A tyrosine on a β-strand lay at the middle of the binding site on the target, a NUDIX hydrolase from Clostridiaceae. To one side of it was a lysine-bearing helix, and to the other an acidic loop.

Target sequence: MKYLEKTLEEKNQFKGKIITLDIKTVELPNGKISEREIVKHPGGVAILAYKTDDTIILVEQFRSPIEKNLLEIPAGKLEKGEDIETCCRRELEEETGYKAGRITFLGKIVTSPGFCDECIYIFKAEDLYEGQIGGDEDEFINLYEVEVEKVKDMIKKGEIIDAKTISAFMLI

Starting minibinder, 73 residues: DFTISEIVDKPLSELDLPAAFERVIAANGGLARGLHRSRRYREVMRVEPAPGSPDGRTQELTITFRRKADDRR

Predicted starting complex, target first:
């Protein structure tokens, strides 16, 4: 593997409910020793869910790290041992109340590869029908059924800044 | 399901969706605010051209409240 940094030691600094923080001691390709701050994250799915041929579902939720409400496509974290298609269907239903008649894998993104191993698997969901699973009582989420062209315009204007949402529109 | 609506004299391109959502809640009184605050409902806003005004200058904003499943699940 070109430019491999060989892990000599990895020491956990913090273990939370969602992430862990480790310090890796690595040997660089030139033999020098360095350290890497590594955040480990379970990753997740994001769903471009078509309510009609030209409208999708957005969610609005508060994002504590940036202290802002963001408009995003539905998304959620992988559970331990969960395959991505199962996660896609579960998270779609949990966040929107819908199941999908058809899902299509669109692609994978890495979100912050300089320090975090989070991957997001992006799906398109179509032929939605009502499911039965409700949202978490601690979630404050508004939903919006929005024309695709309006969403593209919002991305261009910087009204949507969420990376997985923007990336989904590049993959269709 | 419980549905409320508001007519807004703005093109779709000029709507601020979060602000429009709050405007629809406010325009529809205490029941809408109560449902909104209760956390028991999934709330979905749709934006469509207003009836009789298909040229896109006037929008009908509709919020539908659907009861969430039992939150003990």
């Amino acid at each position: 593997m070109k430019y491999l940094e060989k892990t000599l030691e990895e020491k956990n600094q913090f273990k939370g409910k969602i992430i862990t923080l480790d310090i890796k001691t690595v040997e660089l390709p030139n033999g020098k020793i360095s350290e890497r701050e590594i955040v480990k994250h379970p990753g997740g799915v994001a769903i471009l869910a078509y309510k009609t041929d030209d409208t999708i579902i957005l969610v609005e939720q508060f994002r504590s790290p940036i202290e802002k409400n963001l408009l995003e496509i539905p998304a959620g974290k992988l559970e331990k041992g969960e395959d991505i298609e199962t996660c896609c269907r579960r998270e779609l239903e949990e966040e929107t109340g819908y199941k999908a008649g058809r899902i299509t894998f669109l692609g994978k993104i890495v979100t912050s590869p300089g320090f975090c191993d989070e991957c997001i698997y992006i799906f398109k969901a179509e032929d939605l029908y009502e499911g039965q699973i409700g949202g978490d009582e601690d979630e404050f989420i508004n939903l919006y059924e929005v024309e695709v062209e309006k969403v593209k315009d919002m991305i261009k204007k910087g009204e949507i800044i969420d990376a997985k949402t923007i990336s989904a529109f590049m993959l269709i | 399901d419980f549905t409320i609506s508001e007519i807004v004299d703005k093109p779709l391109s000029e709507l601020d969706l979060p602000a429009a959502f709050e405007r629809v809640i406010a325009a529809n009184g205490g029941l809408a605010r109560g449902l909104h605050r209760s956390r028991r409902y999934r709330e979905v806003m749709r934006v469509e051209p207003a009836p009789g005004s298909p040229d896109g200058r006037t929008q009908e904003l509709t919020i539908t409240f659907r009861r969430k499943a039992d939150d003990r699940r």

All structures and effects on binding were computed with a model, not measured.

In the starting design, the binder's second strand paired with target Leu143 and Glu145, while its first helix lay against the tyrosine, Tyr144. Each mutant was made from and compared with the working design, meaning the best so far.

The L17W mutant was a poorer predicted binder than the starting design. Binder Leu17, in the first helix, had nestled among target Tyr144, Val146, Lys150 and Met154. The mutant could not be placed reliably, but tryptophan was probably too bulky for this largely nonpolar patch.

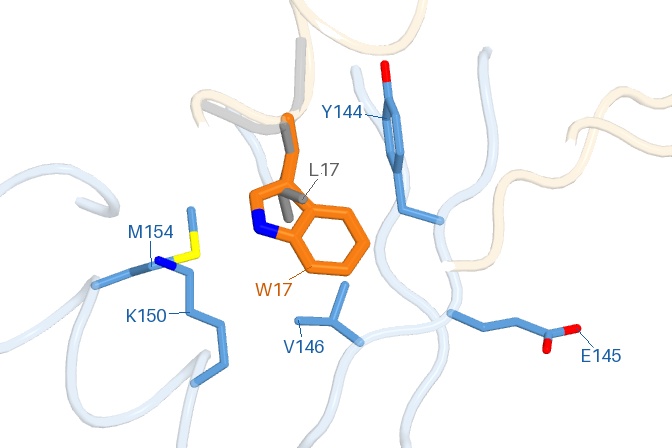
L17W with target Tyr144, Glu145, Val146, Lys150 and Met154, showing the old side chain in gray, the new in orange and target residues in blue. The close-ups each come from a single predicted structure, whose polar contacts are dashed; only those that persist from model to model count as bonds in the text.

R39E also gave a poorer predicted binder. Arg39, in a binder loop, had rested on target Phe140, and no dependable structure emerged with glutamate. The charge reversal may have brought repulsion from the acidic stretch just before Phe140.

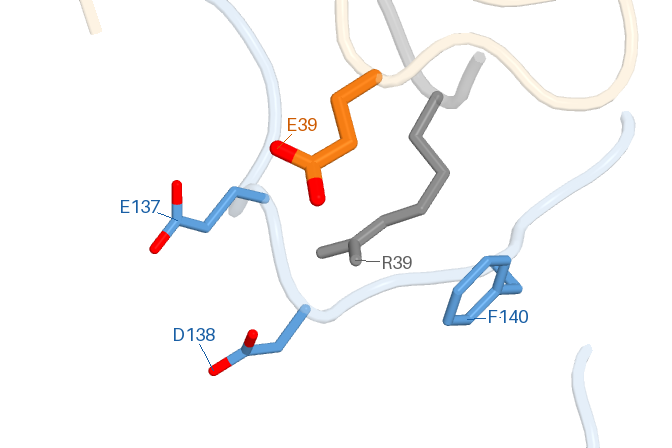
R39E laid onto the earlier design's pose, with target Glu137, Asp138 and Phe140.

With F21Q, the design became a poorer predicted binder. Phe21 of the binder's first helix had covered target Asn142 and Tyr144. Glutamine's contacts were uncertain, though a flexible polar side chain would plausibly cover them less well than a flat ring.

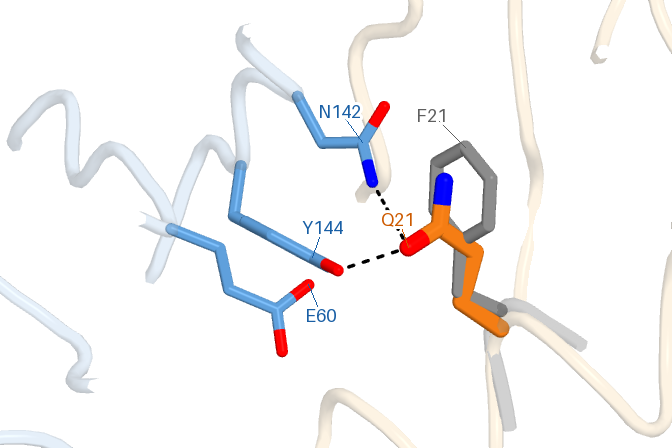
F21Q beside target Glu60, Asn142 and Tyr144.

The double mutant P18K and A69S was a poorer predicted binder. Binder Pro18, in the first helix, had sat against target Glu60 and Leu71, whereas Ala69, in a binder loop, only grazed target Gln132, Ile133 and Gly134. Proline had more contact to lose, but the two effects could not be separated, and the new complex was poorly defined.

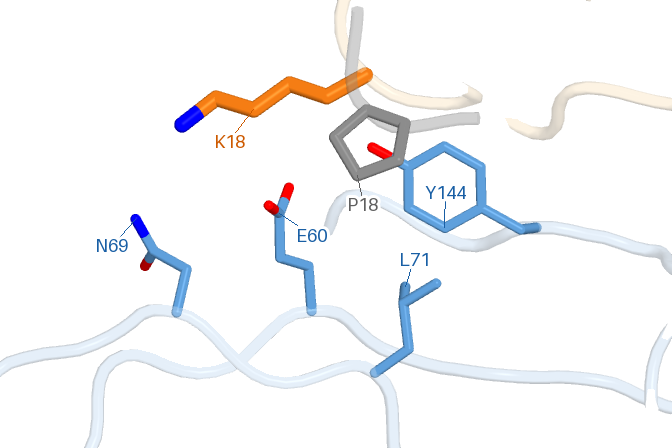
P18K with target Glu60, Asn69, Leu71 and Tyr144.

L17F yielded a poorer predicted binder. Binder Leu17 had fitted between target Tyr144, Val146, Lys150 and Met154, but where phenylalanine lay was unclear. Together with the tryptophan result, this suggested that the patch favored a branched aliphatic side chain over a rigid aromatic one.

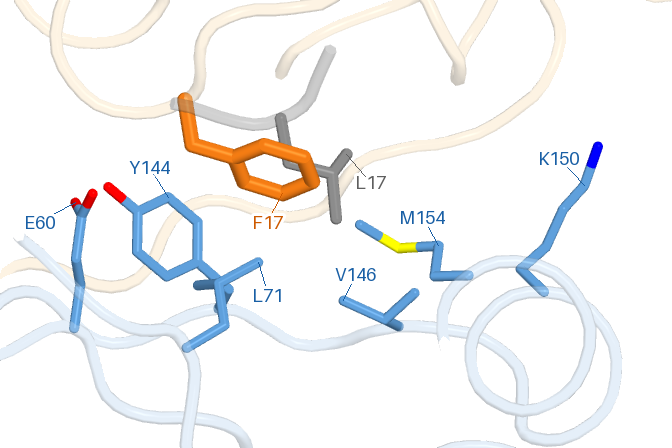
L17F among target Glu60, Leu71, Tyr144, Val146, Lys150 and Met154.

P18H made a poorer predicted binder, with no clear position on the target. Histidine and lysine are both larger and more polar than proline, which suggested that its compact ring suited the spot by target Glu60 and Leu71, or helped to start the binder's helix.

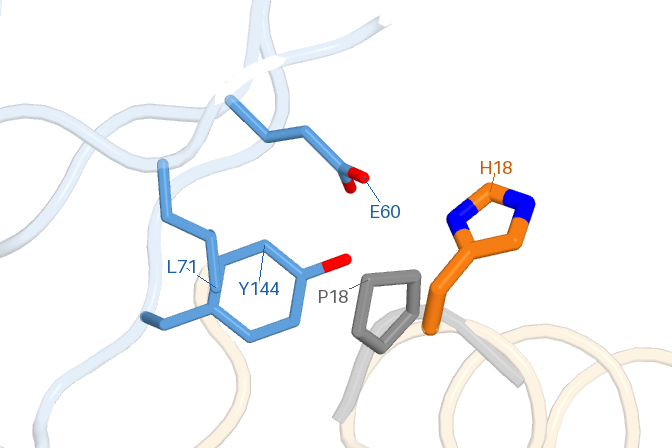
P18H near target Glu60, Leu71 and Tyr144.

Combining L12Q with R42N produced a poorer predicted binder. Binder Leu12, in a loop, had leaned on target Lys150 and hydrogen-bonded to it through the backbone. Binder Arg42, on the second strand, had bonded to the backbone of target Glu94 and touched Thr96 and Leu143. Glutamine is less hydrophobic than leucine and asparagine lacks arginine's reach, so either could have been responsible; the mutant's structure was too uncertain to help.

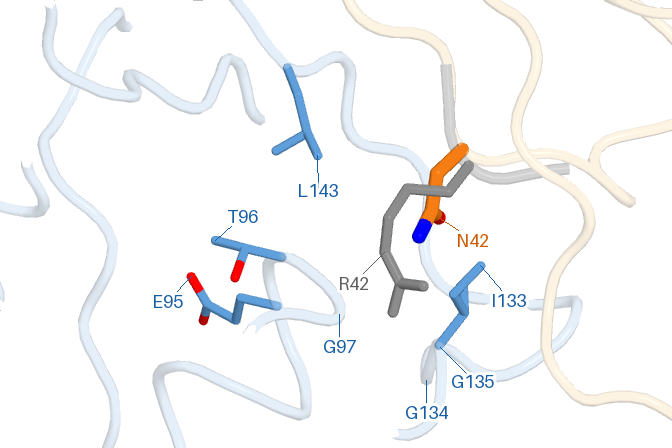
R42N with target Glu95, Thr96, Gly97, Ile133, Gly134, Gly135 and Leu143.

The S13A mutant came out as a poorer predicted binder, and its placement was doubtful. Ser13, in a binder loop, had made a backbone hydrogen bond to target Lys157. Alanine could make the same bond, so the contacts did not explain the result.

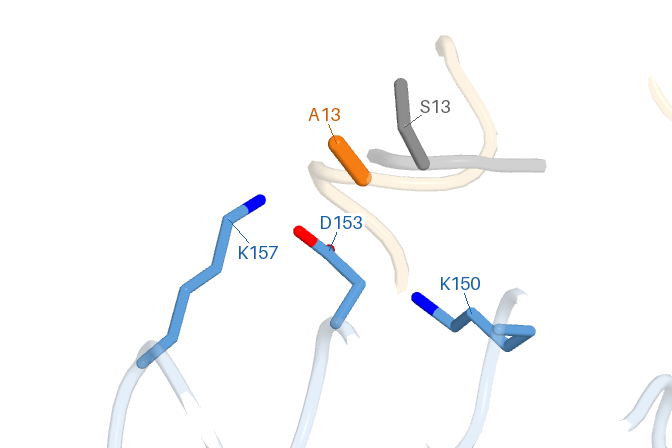
S13A beside target Lys150, Asp153 and Lys157.

F21Y led to a poorer predicted binder. Tyrosine kept the ring that binder Phe21 had laid on target Asn142 and Tyr144 and added only a hydroxyl, yet the complex was no longer well defined. As with glutamine, a polar group may have been costly to bury here.

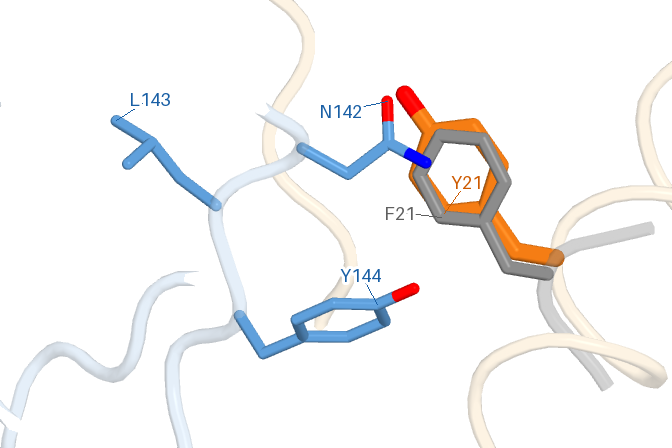
F21Y with target Asn142, Leu143 and Tyr144.

Pairing F21Q with R73Y resulted in a poorer predicted binder, again without a trustworthy structure. The binder gave up its ring against target Asn142 and Tyr144, while its last residue, Arg73, had only brushed target Ile133. F21Q had already been unfavorable alone, and the terminal tyrosine did not make up for it.

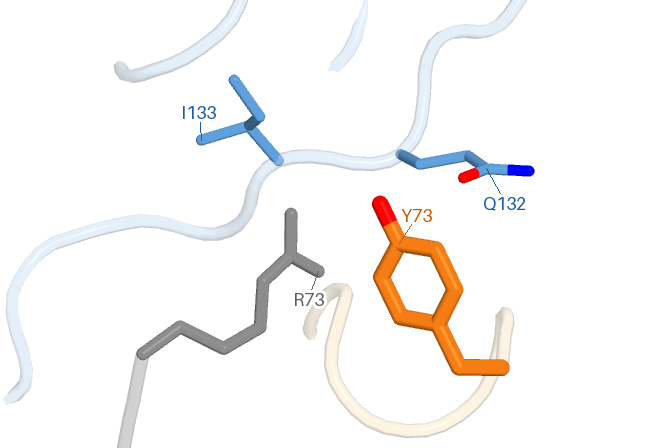
R73Y laid onto the earlier design's pose, near target Gln132 and Ile133.

The mutant carrying L17H and F21W was a poorer predicted binder. Binder Leu17 and Phe21, one helical turn apart, had both touched target Tyr144, and their replacements could not be located with any certainty. Histidine's polarity, tryptophan's bulk or both may have spoiled the fit.

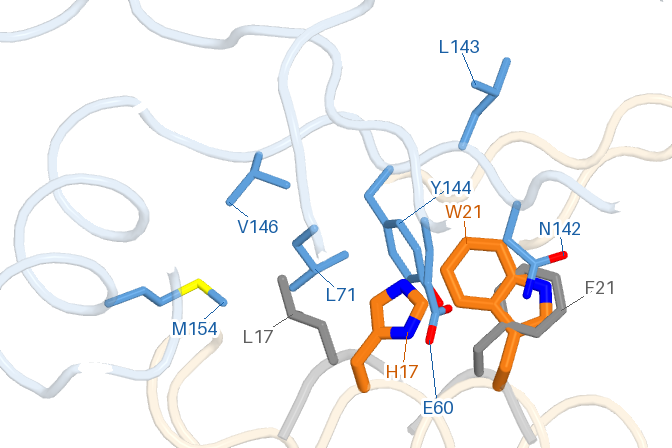
L17H and F21W laid onto the earlier design's pose, with target Glu60, Leu71, Asn142, Leu143, Tyr144, Val146 and Met154.

L12R gave a poorer predicted binder, so the starting sequence remained the working design. Binder Leu12 had lain against target Lys150, whose long hydrocarbon stem can pack with nonpolar groups. Arginine's contacts were unresolved, but its positive charge may have been repelled by the lysine's.

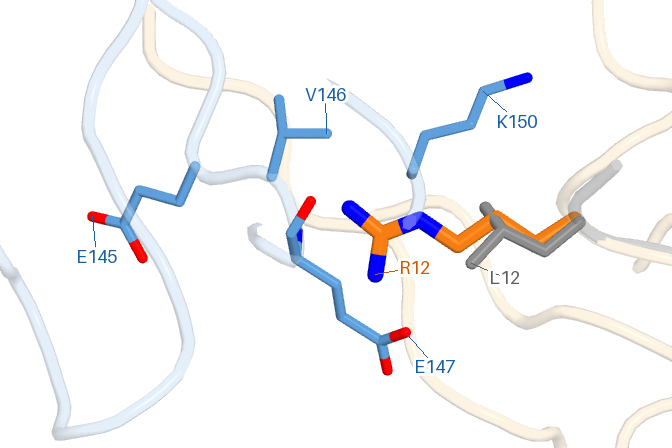
L12R laid onto the earlier design's pose, with target Glu145, Val146, Glu147 and Lys150.

G34A and D71A together made a far better predicted binder, which became the working design. Asp71, in a binder loop, had held its negative charge close to target Glu137; alanine removed that charge and made no lasting contact. Position 34, in the binder's second helix, had no consistent contact with the target before or after. Relief of repulsion was a plausible cause, but alanine also favors a helix more than glycine does, and neither mutation was tested alone.

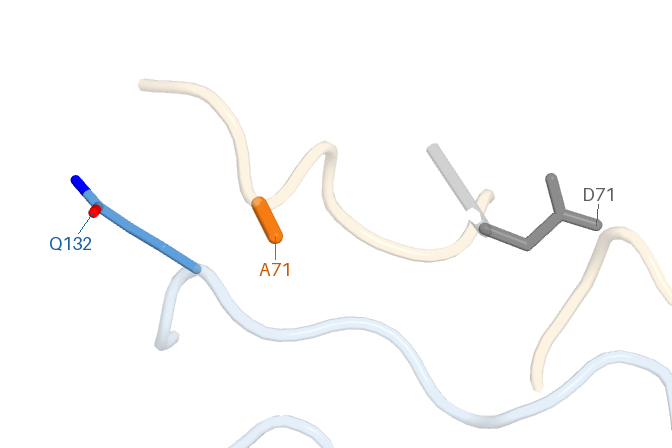
D71A with the old binder laid onto the new pose, near target Gln132.

Adding A69L produced a better predicted binder, and the mutation was carried forward. Binder Ala69 had only skimmed target Gln132, Ile133 and Gly134, and leucine found no stable partner at this stage. Neighboring binder Lys68 also lost its contact with target Gly135, so the contacts left the improvement unexplained.

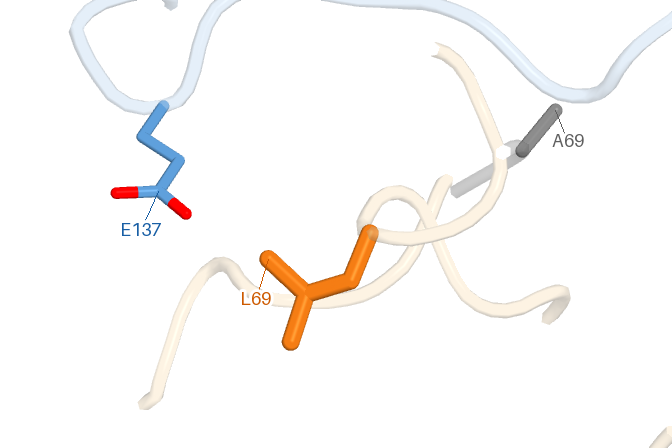
A69L with the old binder laid onto the new pose, near target Glu137.

With E43P, the working design became a better predicted binder, and the mutation was kept. Binder Glu43, on the second strand, had shared a backbone hydrogen bond with target Leu143. Proline, which lacks an amide hydrogen but can still accept a bond at its carbonyl, preserved that link and also pressed against target Asn142.

Elsewhere, binder His36 gained a hydrogen bond to target Asn142, and binder Arg66 gained one to the backbone of target Thr96. Binder Arg42 left target Thr96 and formed a salt bridge with target Glu139. Proline may have steadied the strand in a suitable shape, and removing another negative charge near the acidic loop may also have helped.

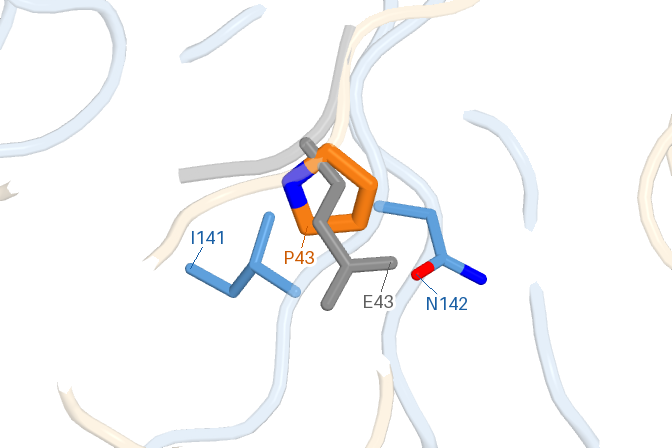
E43P beside target Ile141 and Asn142.

The best design overall carried G34A, E43P, A69L and D71A. It was a far better predicted binder than the start, and its interface was modelled with confidence.

Final sequence: DFTISEIVDKPLSELDLPAAFERVIAANGGLARALHRSRRYRPVMRVEPAPGSPDGRTQELTITFRRKLDARR

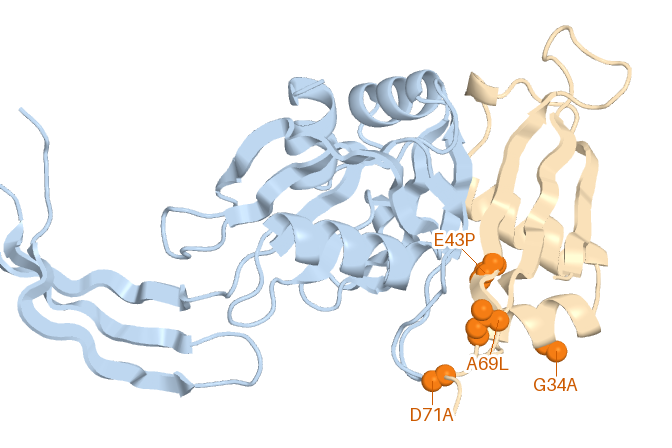
The whole final complex, with the target in pale blue, the binder in pale orange and the side chains that differ from the start as orange spheres.

The predictions favored a binder whose residues 43 to 45 paired, backbone to backbone, with target Leu143 and Glu145, with proline preferred to glutamate at 43. Around target Tyr144 they favored closely fitting nonpolar side chains: binder Leu17 and Phe21, alongside Met45, which was never varied. Binder Pro18 by target Glu60 and Leu71, Leu12 on target Lys150 and Ser13 near target Lys157 also outperformed the replacements tried.

Toward the target's acidic loop, the favored design presented long, positive side chains. Binder Arg39 lay on target Glu137 and Phe140, while binder Arg42 and Arg66 formed salt bridges with target Glu139 and Glu130, respectively. Leucine was preferred at binder position 69, where it finally touched target Gln132, and alanines at 34 and 71 were favored as a pair. The predictions argued against aromatic rings at binder position 17, large polar residues at 18, polar groups at 21 and a positive charge at 12, and probably against acidic side chains near target Glu137 to Glu139.